Client: My target is a GGDEF domain-containing protein from Oscillospiraceae: MKSWLHEKAQNAAPDDTAMVLRTDMGGLKAINDTFGHAEGDYGIRTVSNVVQSITSNDEICVRTGGDEFCLIGIGKYADDEPQRRTERFLKTLEAVGRSPDKPYEITASIGWASAPYSENVVSELLKTADERMYENKLMRKKNRI

The starting design is an antibody Fv: VH: QVQLQESGPGLVKPSETLSLTCTVSGFSISNHLSHWVRQAPGKGLEWLGVIFYNGETFYNTPFTSRLTISVDTSKNQFSLKLSSVTAADTAVYYCARSSGTALEHWGQGTLVTVSS VL: EIVLTQSPDFQSVTPKEKVTITCRASQSLYEFLHWYQQKPDQSPKLLIKHASTLQSGIPSRFSGSGSGTDFTLTINSLEAEDAATYYCQQLYNLPATFGQGTKLEIK

Computed backbone of the complex, before any changes:
Amino acid sequence: MKSWLHEKAQNAAPDDTAMVLRTDMGGLKAINDTFGHAEGDYGIRTVSNVVQSITSNDEICVRTGGDEFCLIGIGKYADDEPQRRTERFLKTLEAVGRSPDKPYEITASIGWASAPYSENVVSELLKTADERMYENKLMRKKNRI
Amino acid sequence: QVQLQESGPGLVKPSETLSLTCTVSGFSISNHLSHWVRQAPGKGLEWLGVIFYNGETFYNTPFTSRLTISVDTSKNQFSLKLSSVTAADTAVYYCARSSGTALEHWGQGTLVTVSS
Amino acid sequence: EIVLTQSPDFQSVTPKEKVTITCRASQSLYEFLHWYQQKPDQSPKLLIKHASTLQSGIPSRFSGSGSGTDFTLTINSLEAEDAATYYCQQLYNLPATFGQGTKLEIK
Repeated sequence: MKSWLHEKAQNAAPDDTAMVLRTDMGGLKAINDTFGHAEGDYGIRTVSNVVQSITSNDEICVRTGGDEFCLIGIGKYADDEPQRRTERFLKTLEAVGRSPDKPYEITASIGWASAPYSENVVSELLKTADERMYENKLMRKKNRI
Repeated sequence: QVQLQESGPGLVKPSETLSLTCTVSGFSISNHLSHWVRQAPGKGLEWLGVIFYNGETFYNTPFTSRLTISVDTSKNQFSLKLSSVTAADTAVYYCARSSGTALEHWGQGTLVTVSS
Repeated sequence: EIVLTQSPDFQSVTPKEKVTITCRASQSLYEFLHWYQQKPDQSPKLLIKHASTLQSGIPSRFSGSGSGTDFTLTINSLEAEDAATYYCQQLYNLPATFGQGTKLEIK
């Protein structure tokens, strides 16, 4: 991540946008505890594959924790690009995360942030995306009860 | 700069519907969680409910049968309707926006009195 | 529903004193507990986010600590302008809840 950010900072144009998406897998502890770590690992790989499927060649996908991922891009983005990526992520995960062969559903929460590129903006966007990820988590939780 | 402002009638008759609107500026209501909170005179803060950025809602248990929160994205507004009001519903009503789990931005509040 | 219980309900304090207000949650919130100040006839104002993060523009005499179920708001050297009601709040789970409030008055 840091070396990628350093390289991109050297090549960033004045009018570039920074974009961040953050995800965490839902219910990993419960899956591990009920079905074992092999099933938890399958869930993590599934979410990772979906994040990679929405990441372009000039962007980076990083695993930031056991069940957390982020997508970072610096370039020319339309104002609604983060929202379109989020919608694609959720739609793709819904399709691949429901399997009749599994006694559980693979779910995730997602948040995004974007701003004009500047030095250190990515760390601020990571915080904002994390907040929005938790808001998405609350919405998902209310629907489980 | 983020701003929220409550508007609506300050006096409502018992058994009628309390109706308030929160007008927001400096952010898109579609990107955040929007809340209603009230405070009876001399009492503490009471959370009423939230509307999510996708229009889904969650209401505090005492209000599930009487409360409706809705959004008008074209006007960047969200609203409160509380039906069948009594004197116990007399309060200052605040709209608020959360950031993550904190209610970071609040309106100025509007007093609604329920009286004959 | 997560219940937040504040202590004390009311405190009359002398300027320059250290004031401690506690908030106890009925279940673990980790760090997802926030503190607000409400002066008479004003809206609540966020002081502290995530148990200990002081918000921009809030005087450094305010601090927060704790995690899990036990949280503390401290005012190191009370000033007259700090006369207000203080609330803790969570939205770790729905519904959001507030503590009952702690009213501080100046002697």

How does it sit?

Consultant: All the structures and outcomes here are computed, not measured. With each chain numbered sequentially, the Fv covers a helical stretch of the target from E131 to N143. Heavy-chain F52 lies against the target's L138, M139 and K142, while heavy-chain T101 and light-chain F32 meet its Y134. Salt bridges flank this patch, joining light-chain K49 to target E131 and heavy-chain E56 to target K142.

Client: What does the first round, heavy-chain F58→E in CDR-H2, do?

Consultant: Predicted affinity is about the same. Glutamate rests against target K142 as the ring does. Heavy-chain N31 gains contacts with target W112 and R132, and heavy-chain T57 gains a backbone hydrogen bond to K142, but light-chain L94 loses touch with that lysine. These shifts may cancel, and the start remains the running best.

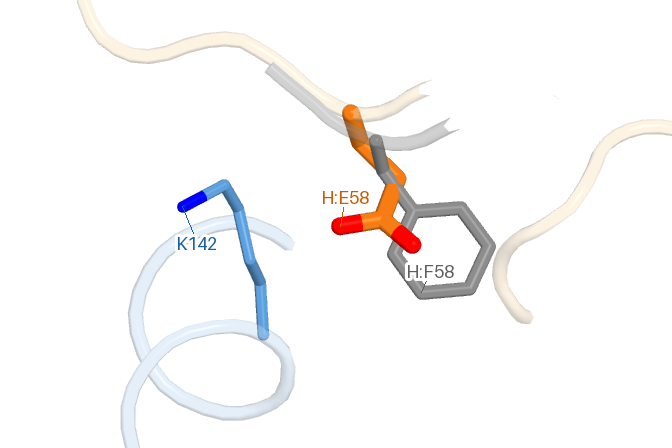
Heavy-chain F58→E beside target K142, with the old side chain gray, the new one orange and the target's residues blue. Here and below, any dashes link polar atoms that lie close in one sampled model; the description keeps to bonds found in a majority of the models.

Client: And light-chain N93→I, in CDR-L3?

Consultant: It is predicted to bind far worse. Asparagine hydrogen-bonds to target K141, which an isoleucine side chain cannot do. That may contribute, but the variant has no reliable pose to confirm it.

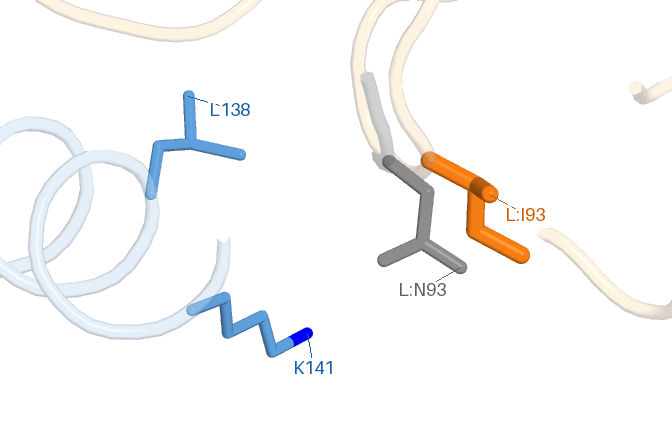
Light-chain N93→I, overlaid on the earlier pose, with target L138 and K141.

Client: What about heavy-chain N54→R, in CDR-H2?

Consultant: Predicted affinity decreases sharply. Asparagine only grazes target M139, and the arginine variant cannot be placed with confidence, so the contacts leave the loss unexplained.

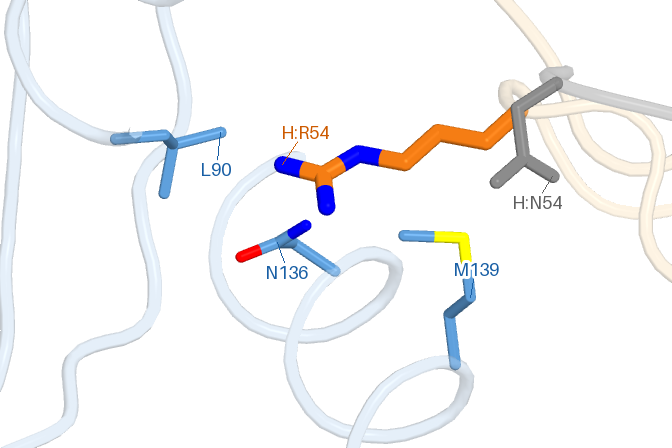
Heavy-chain N54→R, overlaid on the earlier pose, with target L90, N136 and M139.

Client: How does heavy-chain G100→S, in CDR-H3, fare?

Consultant: The change is computed to be strongly unfavorable. Glycine makes a backbone hydrogen bond to target E135, while serine leaves the binding mode uncertain. The loop may need glycine's small size or backbone freedom.

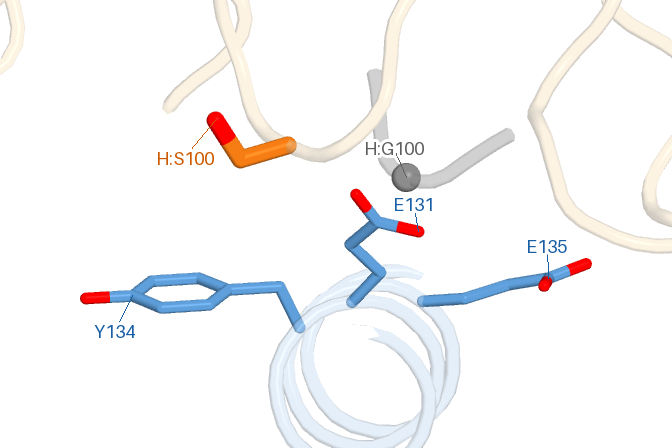
Heavy-chain G100→S with target E131, Y134 and E135.

Client: And heavy-chain G100→E?

Consultant: Predicted affinity is again far lower, with no dependable pose. An acid near target E131 and E135 could be repelled, but since neutral serine also suffers, losing glycine is the simpler explanation.

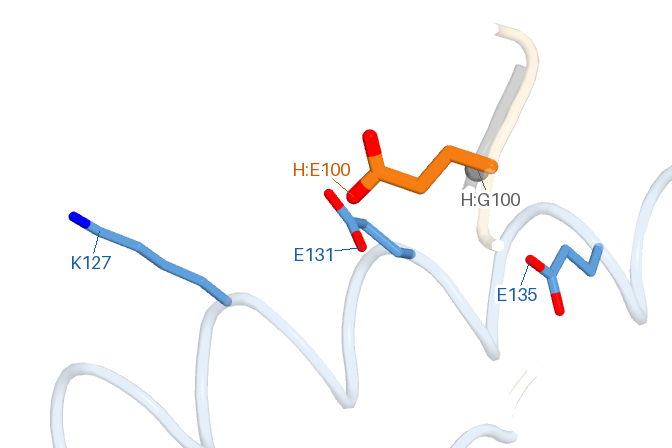
Heavy-chain G100→E, overlaid on the earlier pose, with target K127, E131 and E135.

Client: What happens with heavy-chain H32→W, in CDR-H1?

Consultant: This variant is predicted to bind much worse. Histidine has no consistent target contact, and the tryptophan version finds no convincing placement. The larger ring might disturb the loop, though the contacts cannot say.

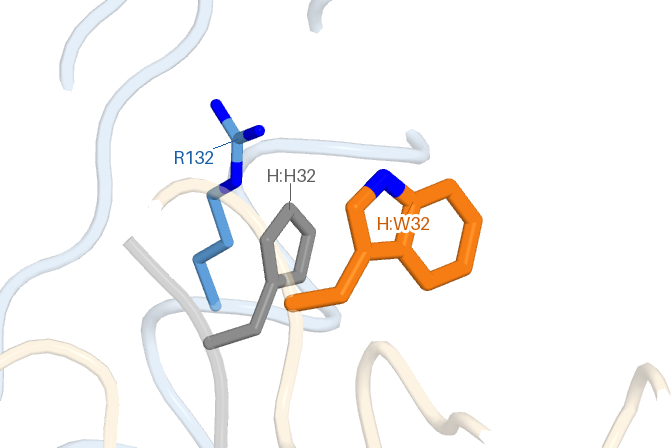
Heavy-chain H32→W with target R132.

Client: What about light-chain F32→K, in CDR-L1?

Consultant: Predicted affinity increases, and this becomes the running best. Lysine lies against target Y134 just as phenylalanine does, so the contacts alone do not explain the gain. Its hydrocarbon stem may preserve the packing while its charge suits a helix bearing E131 and E135.

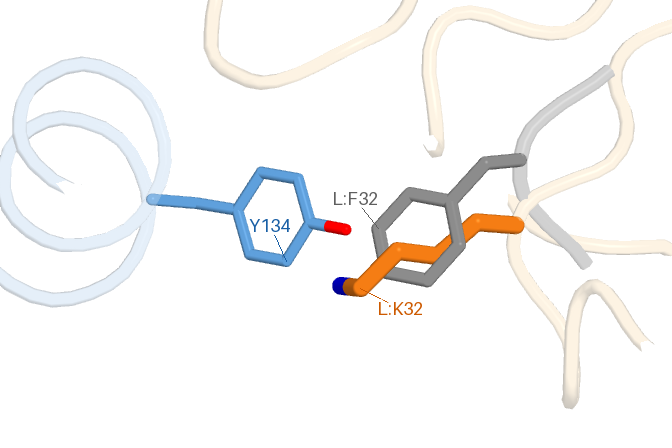
Light-chain F32→K with target Y134.

Client: On that design, what does heavy-chain L33→F in CDR-H1 do?

Consultant: Predicted affinity hardly moves, so leucine stays. Leucine touches target E135, and phenylalanine also reaches L138 and M139, while light-chain Y92 gains packing against target Y134. However, heavy-chain F52 loses target L138, and heavy-chain E56 stops packing against target M139 and K142. The extra bulk seems merely to redistribute contact.

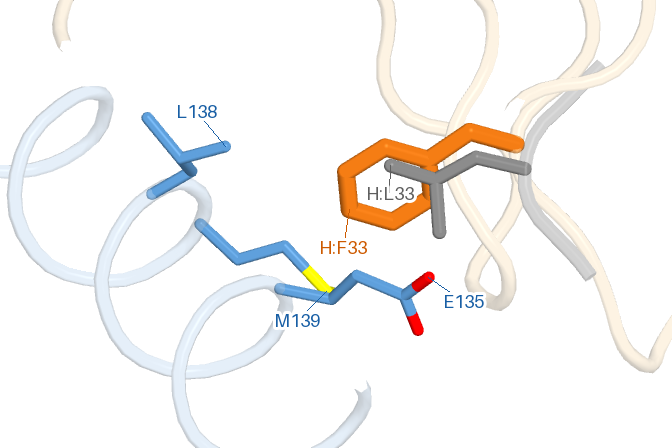
Heavy-chain L33→F with target E135, L138 and M139.

Client: And heavy-chain S99→R, in CDR-H3?

Consultant: It is predicted to bind better, and joins light-chain K32 in the running best. Serine scarcely reaches target E131 and E135. Arginine extends along target E131 and R132 and forms a salt bridge with E135, which probably outweighs the cost of approaching the positive R132.

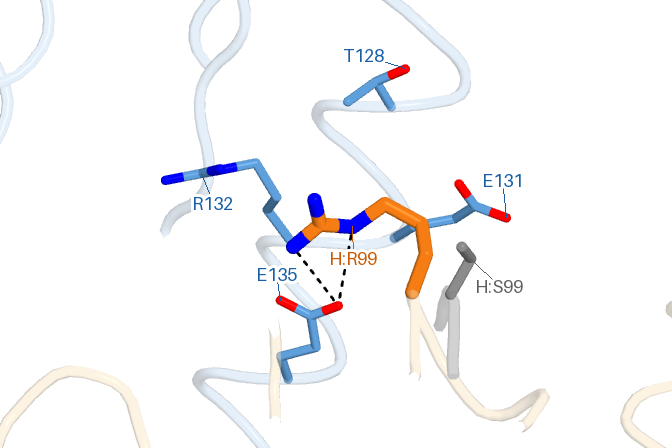
Heavy-chain S99→R with target T128, E131, R132 and E135.

Client: How does the round with heavy-chain L33→N go?

Consultant: Predicted affinity is far lower than for the running best. A hydrogen bond to target E135 replaces leucine's packing, and heavy-chain R99 picks up target T128. But heavy-chain F52 loses target L138 and K142, and heavy-chain E56 loses target M139. Since phenylalanine is tolerated, this position appears to need nonpolar bulk.

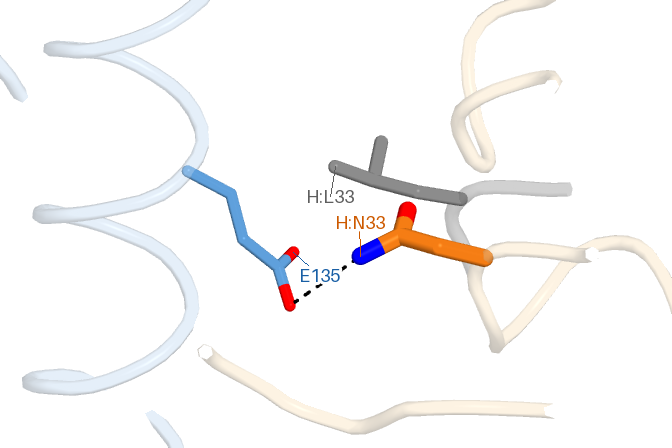
Heavy-chain L33→N with target E135.

Client: What of light-chain Q55→E, in CDR-L2?

Consultant: The change is computed to be roughly neutral and is not kept. Neither residue steadily touches the target. The salt bridge from light-chain K49 to target E131 disappears, suggesting that it is dispensable in this design.

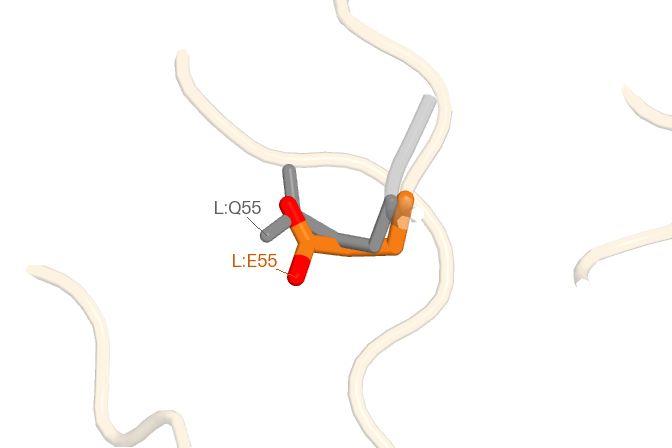
Light-chain Q55→E, with no target residue near enough to draw.

Client: And light-chain Y30→K, in CDR-L1?

Consultant: Predicted affinity is essentially unchanged, and tyrosine stays. Neither side chain makes lasting contact with the target, so added positive charge seems to help only where it is well placed.

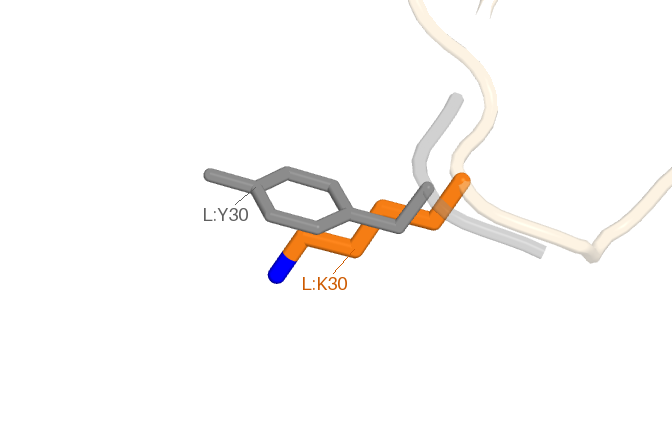
Light-chain Y30→K, with no target residue within drawing range.

Client: What does light-chain N93→D do?

Consultant: It is predicted to bind about equally well, so asparagine is retained. The hydrogen bond to target K141 goes, and aspartate only brushes L138 and K141. Losing that bond therefore seems insufficient to explain the isoleucine result, and a small polar side chain may matter more.

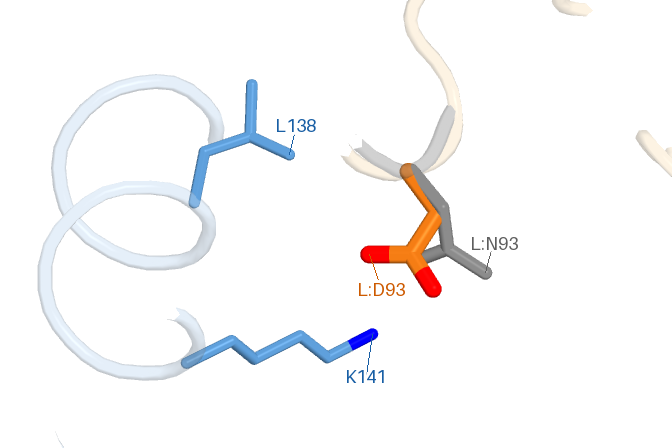
Light-chain N93→D with target L138 and K141.

Client: And its neighbor, light-chain Y92→L?

Consultant: That change is computed to be unfavorable. Both residues make the backbone hydrogen bond to target Y134, so the contacts offer no explanation. The aromatic ring may help support the loop.

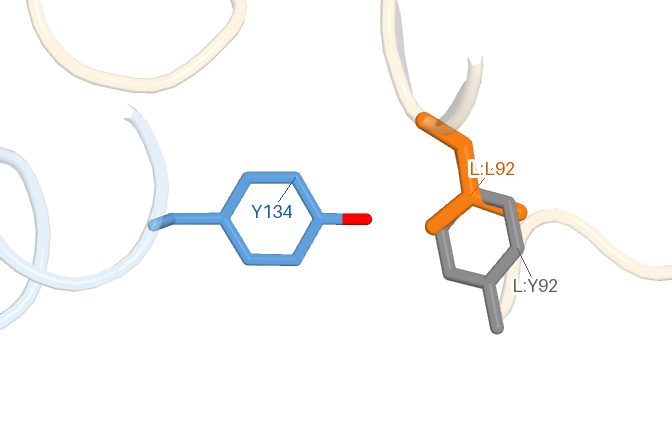
Light-chain Y92→L with target Y134.

Client: How about heavy-chain E56→D, in CDR-H2?

Consultant: Predicted affinity stays about level, and the running best stands. The shorter acid gives up packing against target M139 and the hydrogen bond to N143, but keeps its packing and salt bridge with K142. That pairing is probably the useful part.

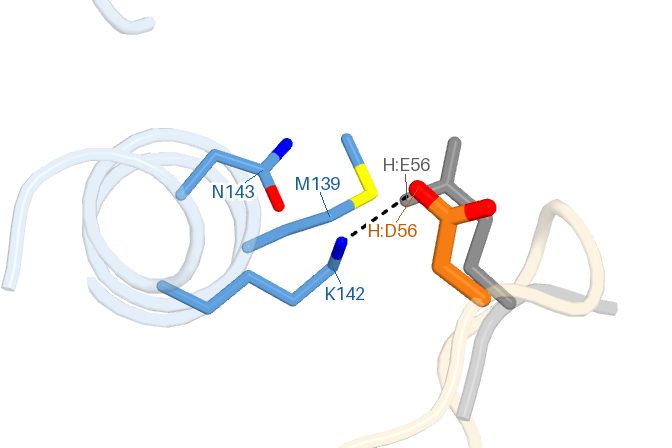
Heavy-chain E56→D with target M139, K142 and N143.

Client: What about heavy-chain T101→N, in CDR-H3?

Consultant: Predicted affinity decreases steeply. Threonine sits against target Y134, whereas the asparagine variant has no trustworthy pose. Threonine's compact, methyl-bearing branch may suit the ring better than an amide does.

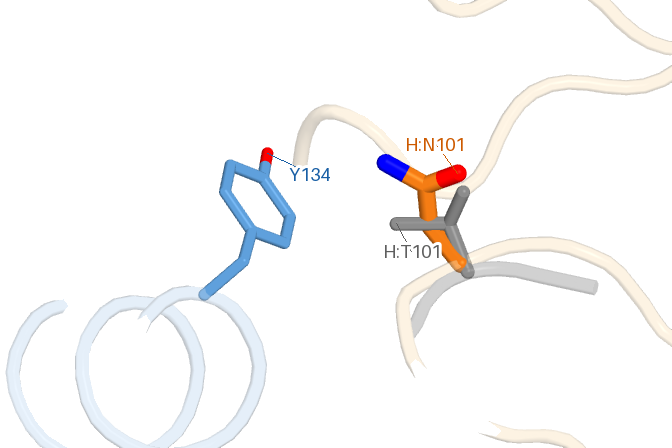
Heavy-chain T101→N with target Y134.

Client: Which design comes out best overall?

Consultant: The one carrying light-chain F32→K / heavy-chain S99→R. It is predicted to bind far better than the start, with a confidently modelled interface.

Its sequence is: VH: QVQLQESGPGLVKPSETLSLTCTVSGFSISNHLSHWVRQAPGKGLEWLGVIFYNGETFYNTPFTSRLTISVDTSKNQFSLKLSSVTAADTAVYYCARSRGTALEHWGQGTLVTVSS VL: EIVLTQSPDFQSVTPKEKVTITCRASQSLYEKLHWYQQKPDQSPKLLIKHASTLQSGIPSRFSGSGSGTDFTLTINSLEAEDAATYYCQQLYNLPATFGQGTKLEIK

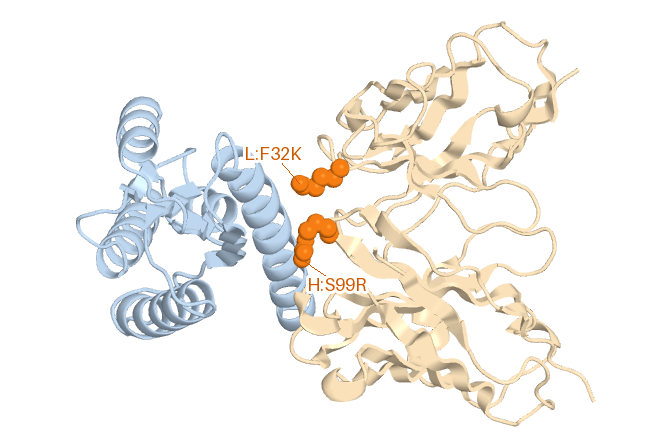
The whole final complex, with the target pale blue, the binder pale orange and the side chains from light-chain F32→K / heavy-chain S99→R as orange spheres.

Client: So what does this target want from a binder?

Consultant: The predictions favor nonpolar packing around the target's Y134, L138 and M139, with complementary charges on either side. Heavy-chain F52 and light-chain L91 and L94 cover L138 in the model, though no round tests them, and heavy-chain T101 and a lysine at light-chain 32 meet Y134. For the charges, the predictions favor arginine at heavy-chain 99 facing target E135 and either acid at heavy-chain 56 facing target K142.

They also favor glycine at heavy-chain 100, a hydrophobic residue at heavy-chain 33, tyrosine over leucine at light-chain 92, and a small polar residue over isoleucine at light-chain 93. They argue against asparagine at heavy-chain 33 or 101, and against bulky replacements such as tryptophan at heavy-chain 32 or arginine at heavy-chain 54, even though the original residues at those two sites hardly meet the target.